Biochemist: The target is Csm2, a CRISPR type III-A-associated protein from Thermotogota.

Target sequence: MDNQEALAKKAEEIINEMVNKNARITDTQIRNFMEAAQKSANYLELKIYLQYQAARMKDLREFVTVVVKYLDGEYAETSEYLNRKGEIAYLFGLMARYKKFKDVEAKSPGSGR

Starting antibody Fv: VH: EVQLVESGAEVVKPGASVKMSCKASGYTFTDYAIHWIKQTPGQGLEWIGAIYPYNGKTSYTQKFKVKATLTSDKSSSTAYMQLSSLTSEDSAVYFCARVGVLQLYEFAYWGQGTSVTVSS VL: DIVMTQSPASLTVSLGQRATISCRASKSISLLGVNLLHWYQQRPGQPPKLLIYLASNLESGVPARFNGSGSGTDFTLNIHPVEEEDAATYYCQHTLESPRTFGSGTKLEIK

A model of the two together, with the target as the first chain:
Amino acid sequence: MDNQEALAKKAEEIINEMVNKNARITDTQIRNFMEAAQKSANYLELKIYLQYQAARMKDLREFVTVVVKYLDGEYAETSEYLNRKGEIAYLFGLMARYKKFKDVEAKSPGSGR
Amino acid sequence: EVQLVESGAEVVKPGASVKMSCKASGYTFTDYAIHWIKQTPGQGLEWIGAIYPYNGKTSYTQKFKVKATLTSDKSSSTAYMQLSSLTSEDSAVYFCARVGVLQLYEFAYWGQGTSVTVSS
Amino acid sequence: DIVMTQSPASLTVSLGQRATISCRASKSISLLGVNLLHWYQQRPGQPPKLLIYLASNLESGVPARFNGSGSGTDFTLNIHPVEEEDAATYYCQHTLESPRTFGSGTKLEIK
């Protein structure tokens, strides 16, 4: 499906931006946001949860700012959140997997010197 | 620094259309929506709608769905609002605005306003 | 639509005294413990300026004499001590749901 490819590319863009900005986000934290997306009744609830976490944990601030930028463009006024939250959860899952890949890559003996 | 610069005042006749602009600078244009707010002289503020330059998506308050059309041009970092079928009730100052970092509709940045006067 | 009711519509306050402006929402605008209410100042001939976001947080560059408080449906903007430059119209705004509506404004005059 073209949607899966688009979401995978977006997950890479977001995580690469995080790595370039030296953000300290873990794949476990990203999976917590995946679960929050599934539990939220609407997009605003998800966004408040993200912003609340960013206010309490400075390491999340950069990730949340970047993620909300991408999510707002697609979901800010949606009345169909319950139908579309699966896309958002999938995106977070892809980001968590890609972040884990980047963490393993950074520990590898051939990591870019 | 973030700046929003709007087009100049318009005097137009009833039934006409008007298109105003909001040029953004000091940030990556596709990172934030441009919101539009109407202010009637001596009255409060009304949120009209928003455009998200990232994907061109728009959102409108129901009252303005037919009246207003929001567009943007990524290459010039400019958002536009067209108002159609103008009546005296459309005489107002129209602001463009951008949210702050929380993106919870806390409008931290405003244009200087575009005055529209509908007169016969 | 959520109706935002401001009171008073106008007030006159002596220099150095306290100005108190009320904003009431027709239903709770708290979600997950966050009050989705913002305050703006608009001086004559100028665009609105964000003063306070999420009920109680001062926007960068806003003097500490501005204070926002309240929760749920009832919110207050306090200005103490009032200075001449505070002569303006003040608006509250909720952002819980569409349409995100503003109060009708409170005009503050300094005597």

Structural biologist: Every structure and binding effect here is a computed prediction, not a measurement.

Biochemist: Numbering sequentially along each chain, with target residues unprefixed, take H:Y52L + L:L31S + L:L32F. H:Y52 lies against D72, G73 and A76, both light-chain leucines touch E45 and I48, and L:L31 also reaches L44. Is this mutant predicted to be affinity-enhancing, affinity-reducing or neutral?

Structural biologist: Strongly affinity-reducing in the prediction, with no reliable placement on the target. Two separate patches change at once, so no single mutation can be blamed.

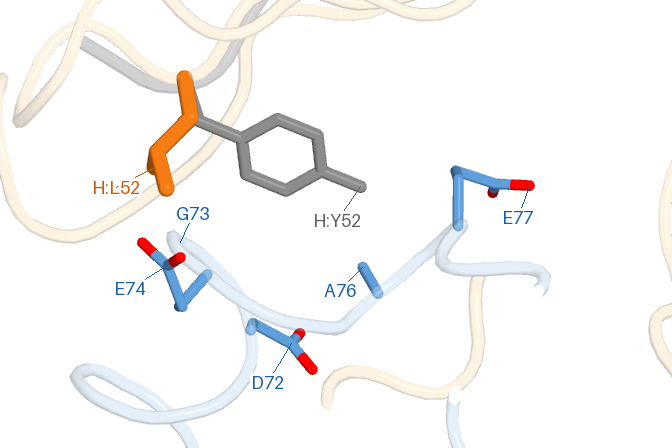
H:Y52L near D72, G73, E74, A76 and E77, with the mutant laid onto the earlier pose (old side chain gray, new orange, target blue). In every panel, a dashed line is a polar contact in that particular model; a bond that most other predictions lack is treated as absent in the text.

Biochemist: In H:D31E + H:L104F + L:L96P, the original residues form a salt bridge with K69, rest against K47 and graze L44, respectively. Does predicted binding improve or worsen?

Structural biologist: It worsens greatly, and the binding arrangement becomes uncertain. Glutamate keeps the charge but adds length, phenylalanine adds bulk, and proline restricts the backbone. Any of these might disturb the fit.

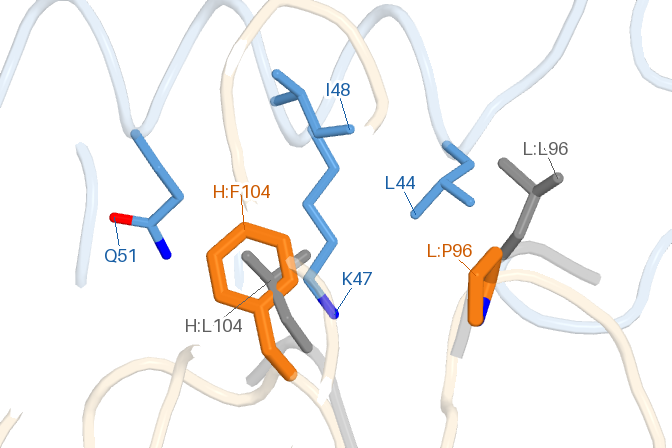
H:L104F + L:L96P near L44, K47, I48 and Q51.

Biochemist: H:L102, in CDR-H3, touches Q51 and hydrogen-bonds to it through the backbone. What consequence is expected from H:L102P?

Structural biologist: Predicted binding becomes much weaker, with no dependable pose. Proline lacks a backbone NH and limits the loop's shape, so it probably compromises that hydrogen bond or the geometry around it.

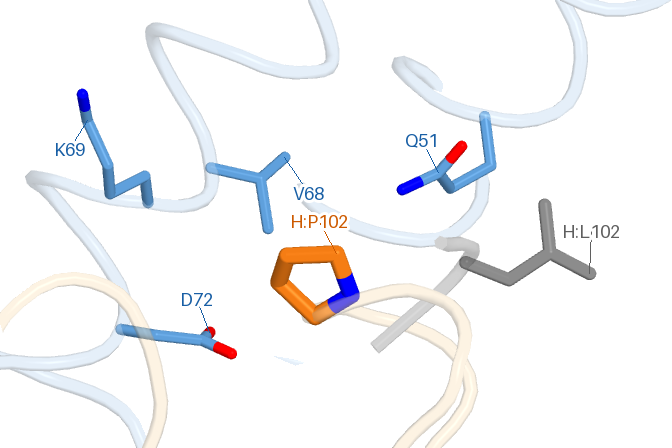
H:L102P near Q51, V68, K69 and D72, with the mutant laid onto the earlier pose.

Biochemist: H:E106G + H:F107L changes CDR-H3 residues with no consistent target contact. Does it raise, lower or preserve modelled binding?

Structural biologist: It lowers it sharply, and the complex cannot be placed with confidence. Direct contacts don't explain this. Perhaps these residues support the loop, and a flexible glycine beside a smaller hydrophobic residue loosens it.

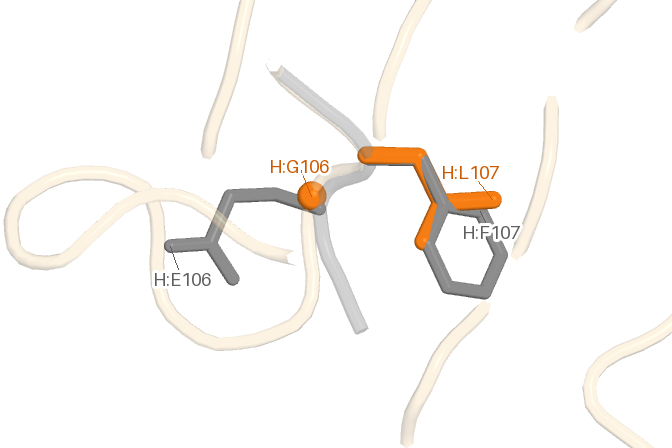
H:E106G + H:F107L, with the mutant laid onto the earlier pose and no target residue close enough to draw.

Biochemist: H:D31N + H:Y52N + H:Q103K involves the K69 salt bridge, the tyrosine over G73, and a glutamine that touches V68 and bonds to K47 through its backbone. How would you classify the predicted effect?

Structural biologist: As heavily affinity-reducing, again without a trustworthy pose. Losing an acid and an aromatic ring while adding positive charge near K47 could all contribute.

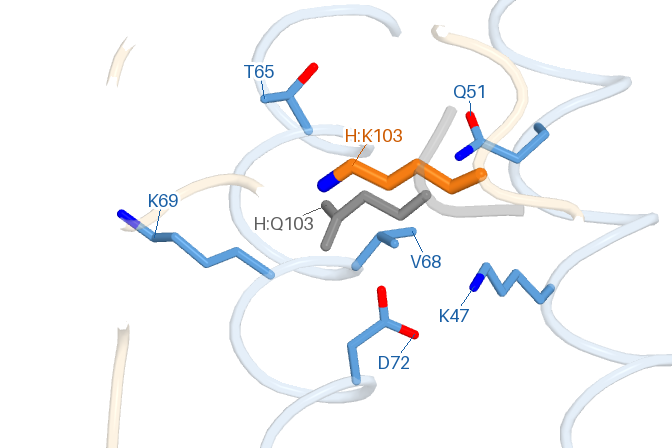
H:Q103K near K47, Q51, T65, V68, K69 and D72.

Biochemist: Can you tell me whether H:Y52S alone, replacing the CDR-H2 ring against D72, G73 and A76, improves or worsens computed binding?

Structural biologist: It worsens it. Serine makes no lasting contact, and L:L32 also loses I48. Glycine and alanine leave a shallow surface that a broad ring can cover, and serine is probably too short to reach it.

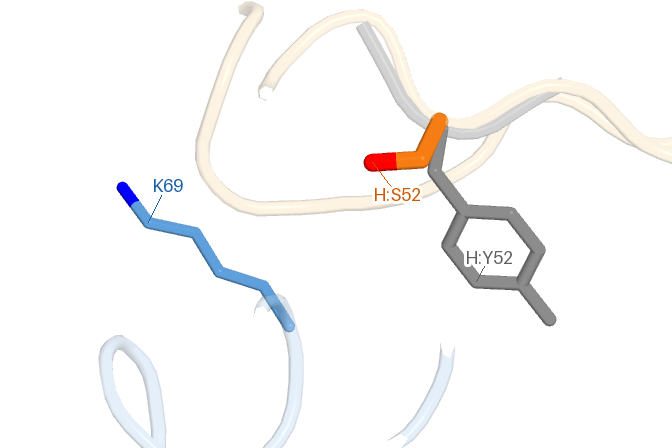
H:Y52S with K69, the old binder laid onto the new pose.

Biochemist: What is the predicted consequence of H:Y52N + H:Q103P + L:L31F? It alters that same tyrosine, the glutamine bonded to K47, and the leucine against L44, E45 and I48.

Structural biologist: Binding is expected to be far weaker, and no convincing pose emerges. Removing the ring fits the serine result, but proline in CDR-H3 or extra bulk in CDR-L1 may matter too.

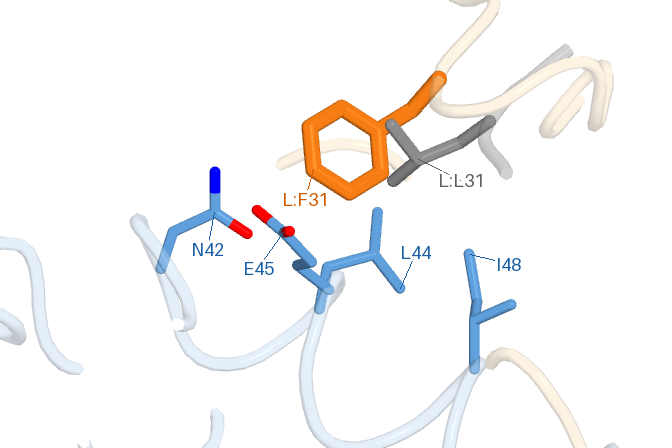
L:L31F near N42, L44, E45 and I48.

Biochemist: Indicate whether H:D31S, at the CDR-H1 salt bridge with K69, raises, lowers or preserves predicted binding.

Structural biologist: It lowers it. Serine only brushes K69 and cannot pair with its charge, which suggests the salt bridge is useful. The working design is still the starting one.

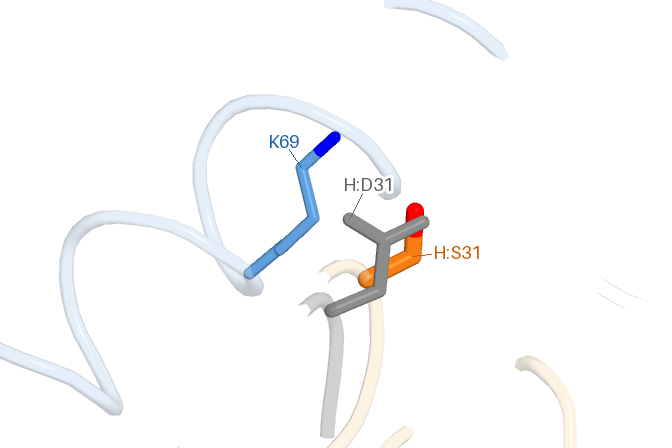
H:D31S beside K69.

Biochemist: H:L102W + L:L96I changes the leucine against Q51 and the CDR-L3 leucine that skims L44. Which class does the prediction put it in?

Structural biologist: Affinity-enhancing, so it becomes the working design. H:W102 keeps the backbone bond to Q51 and extends to A55, while L:I96 still only skims L44. H:Q103 gains a hydrogen bond to Q51 and L:S98 one to E77, though L:L36 loses I48. The large indole covering more helix is a plausible reason, but neither mutation is tested alone.

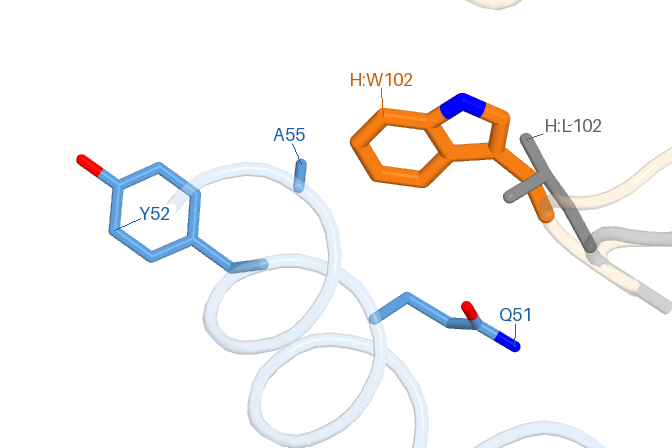
H:L102W near the target's Q51, Y52 and A55.

Biochemist: H:Y105, in CDR-H3, hydrogen-bonds to E77. Does H:Y105F improve or worsen the modelled binding?

Structural biologist: Neither; it looks about neutral and isn't kept. Phenylalanine loses that bond and lightly touches K47, while H:Y54 picks up contact with K10 and a hydrogen bond to E13. The hydroxyl seems dispensable, or its loss is offset.

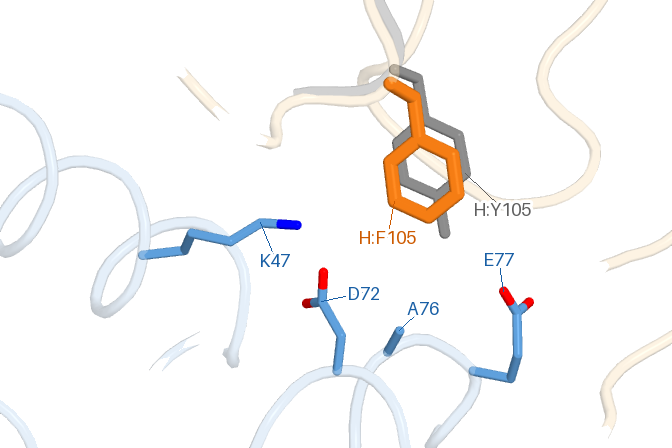
H:Y105F near K47, D72, A76 and E77.

Biochemist: What follows computationally from H:Y54Q + H:K57R + H:Y105F? In the working design, H:Y54 lies against K69 and Y70, H:K57 touches G73 and forms a salt bridge with E74, and H:Y105 bonds to E77.

Structural biologist: Predicted binding becomes stronger, and all three are carried forward. H:Q54 stays against Y70 and hydrogen-bonds to its backbone and to E74. H:R57 bonds to the backbone of D72, G73 and A76. H:F105 rests against E77 and H:Y32 meets K69, although the recently gained H:Q103 and L:S98 bonds disappear.

Exposed carbonyls at a helix end suit donors such as glutamine and arginine. Since H:Y105F alone is neutral, the CDR-H2 pair is the likelier source of the gain, though their shares are unknown.

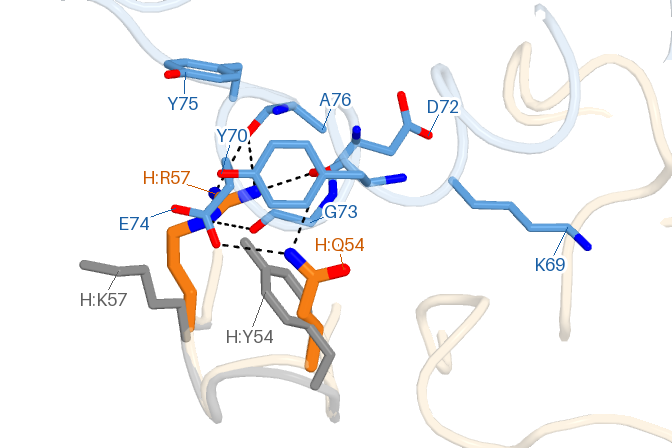
H:Y54Q + H:K57R along target residues K69 to A76, with the old binder laid onto the new pose.

Biochemist: H:D31K + H:W102F alters the K69 salt bridge and the tryptophan against Q51 and A55. Is binding expected to rise, fall or hold?

Structural biologist: It is predicted to fall steeply. H:K31 still touches K69, but now like charges meet. H:F102 keeps its Q51 contacts and loses A55. Repulsion and reduced coverage are both plausible causes.

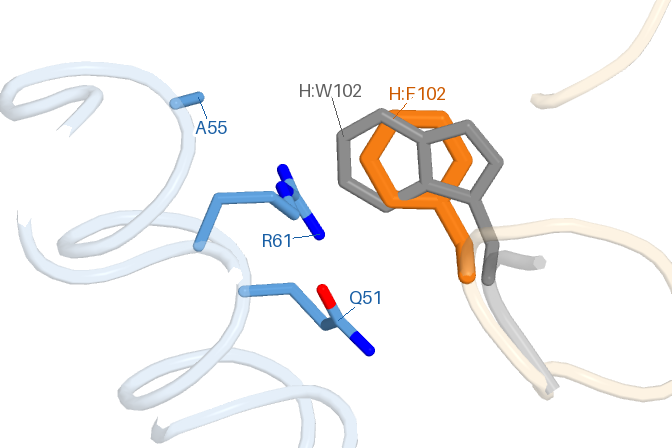
H:W102F near Q51, A55 and R61.

Biochemist: Classify the predicted effect of H:L104V + L:L31S + L:L32S. H:L104 rests against K47, and the CDR-L1 pair covers L44, E45 and I48.

Structural biologist: Affinity-reducing by a wide margin in the prediction. Valine makes only glancing contact with L44, K47 and I48, and the serines merely graze E45. H:Y52 gains contact with E77, but H:Q54 loses its E74 bond and H:R57 its D72 and G73 bonds. Shorter side chains probably leave the hydrophobic L44 and I48 poorly covered and let the binder shift.

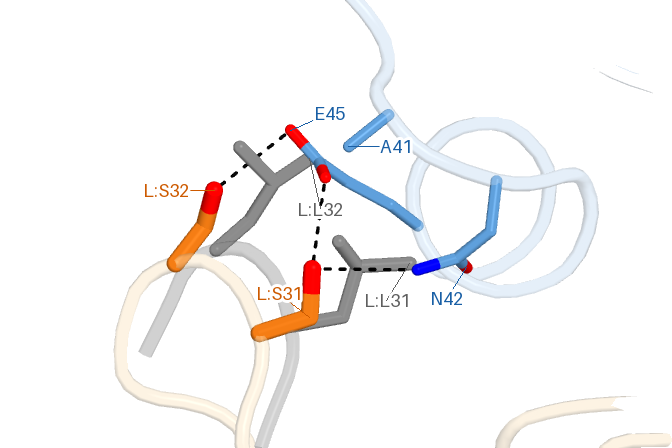
L:L31S + L:L32S near A41, N42 and E45, with the old binder laid onto the new pose.

Biochemist: H:G100, in CDR-H3, has no persistent target contact. Does H:G100A improve or worsen predicted binding?

Structural biologist: It improves it and joins the working design. Alanine makes no steady contact either, but its neighbours rearrange. H:W102 reaches A54, the backbone bond to Q51 passes from H:W102 to H:Q103, and the H:Q103 side chain bonds to K47. H:Q103 lets go of V68, and H:F105 of E77. Alanine is less flexible than glycine, so it may favor a better-fitting loop shape.

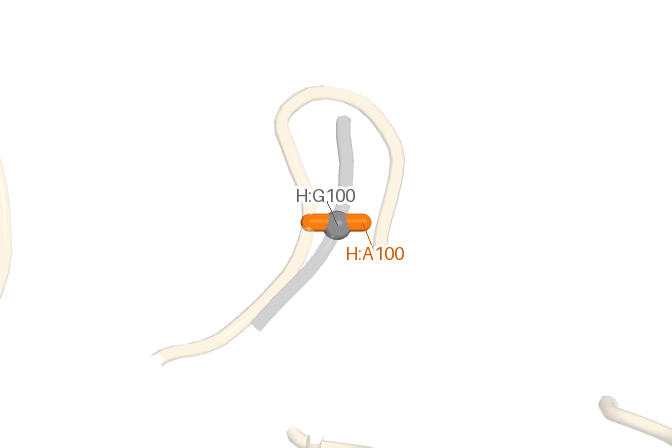
H:G100A, with no target residue close enough to draw.

Biochemist: Consider H:Q103T + H:L104F + L:L36V. H:Q103 now bonds to K47 and Q51 through its backbone and to K47 and D72 through its side chain. H:L104 touches K47 and I48, and L:L36 touches L44. What is the expected consequence?

Structural biologist: Predicted binding becomes much weaker. Threonine retains only the backbone bond to K47, phenylalanine keeps I48 but loses K47, and valine still meets L44. H:Q54 also loses its packing against Y70 and its E74 bond. Threonine may be too short to bridge K47 and D72, though the other mutations could share the blame.

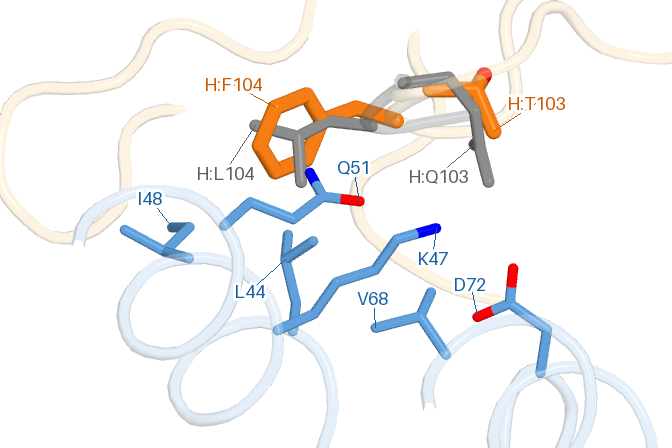
H:Q103T + H:L104F near L44, K47, I48, Q51, V68 and D72.

Biochemist: Which design comes out best overall?

Structural biologist: The one carrying H:Y54Q + H:K57R + H:G100A + H:L102W + H:Y105F + L:L96I. Its predicted binding is far better than the start's, with a confidently modelled interface.

Final sequences: VH: EVQLVESGAEVVKPGASVKMSCKASGYTFTDYAIHWIKQTPGQGLEWIGAIYPQNGRTSYTQKFKVKATLTSDKSSSTAYMQLSSLTSEDSAVYFCARVAVWQLFEFAYWGQGTSVTVSS VL: DIVMTQSPASLTVSLGQRATISCRASKSISLLGVNLLHWYQQRPGQPPKLLIYLASNLESGVPARFNGSGSGTDFTLNIHPVEEEDAATYYCQHTIESPRTFGSGTKLEIK

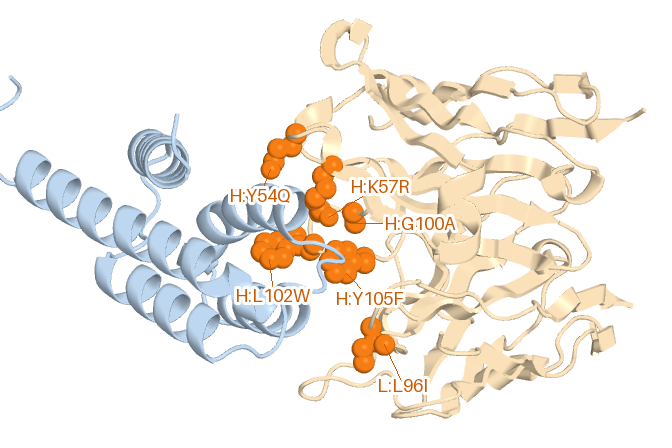
The whole final complex, with the target pale blue, the binder pale orange and side chains that differ from the start as orange spheres.

Biochemist: What does this target want from a binder?

Structural biologist: The predictions favor an acid at H:31 opposite K69 and a broad ring at H:52 over D72, G73 and A76. They also favor hydrogen-bond donors at H:54, H:55 and H:57 along the backbone from Y70 to A76, and E77 pairs with the positive L:R100.

In CDR-H3, the preference is for alanine at H:100, a large aromatic at H:102 against Q51, A54, R61 and V64, and a long polar side chain at H:103 between K47 and D72. H:F105 lies among Y43, L44, K47, D72 and A76, apparently needing no hydroxyl. Leucines at H:104, L:31, L:32 and L:36 cover the patch around L44 and I48.

The clearest things to avoid are proline at H:102 and serine at H:31 or H:52. Evidence from combined mutations also argues against positive charge facing K69, shrinking the leucines, and replacing H:E106 and H:F107, which seem to matter without steadily touching the target.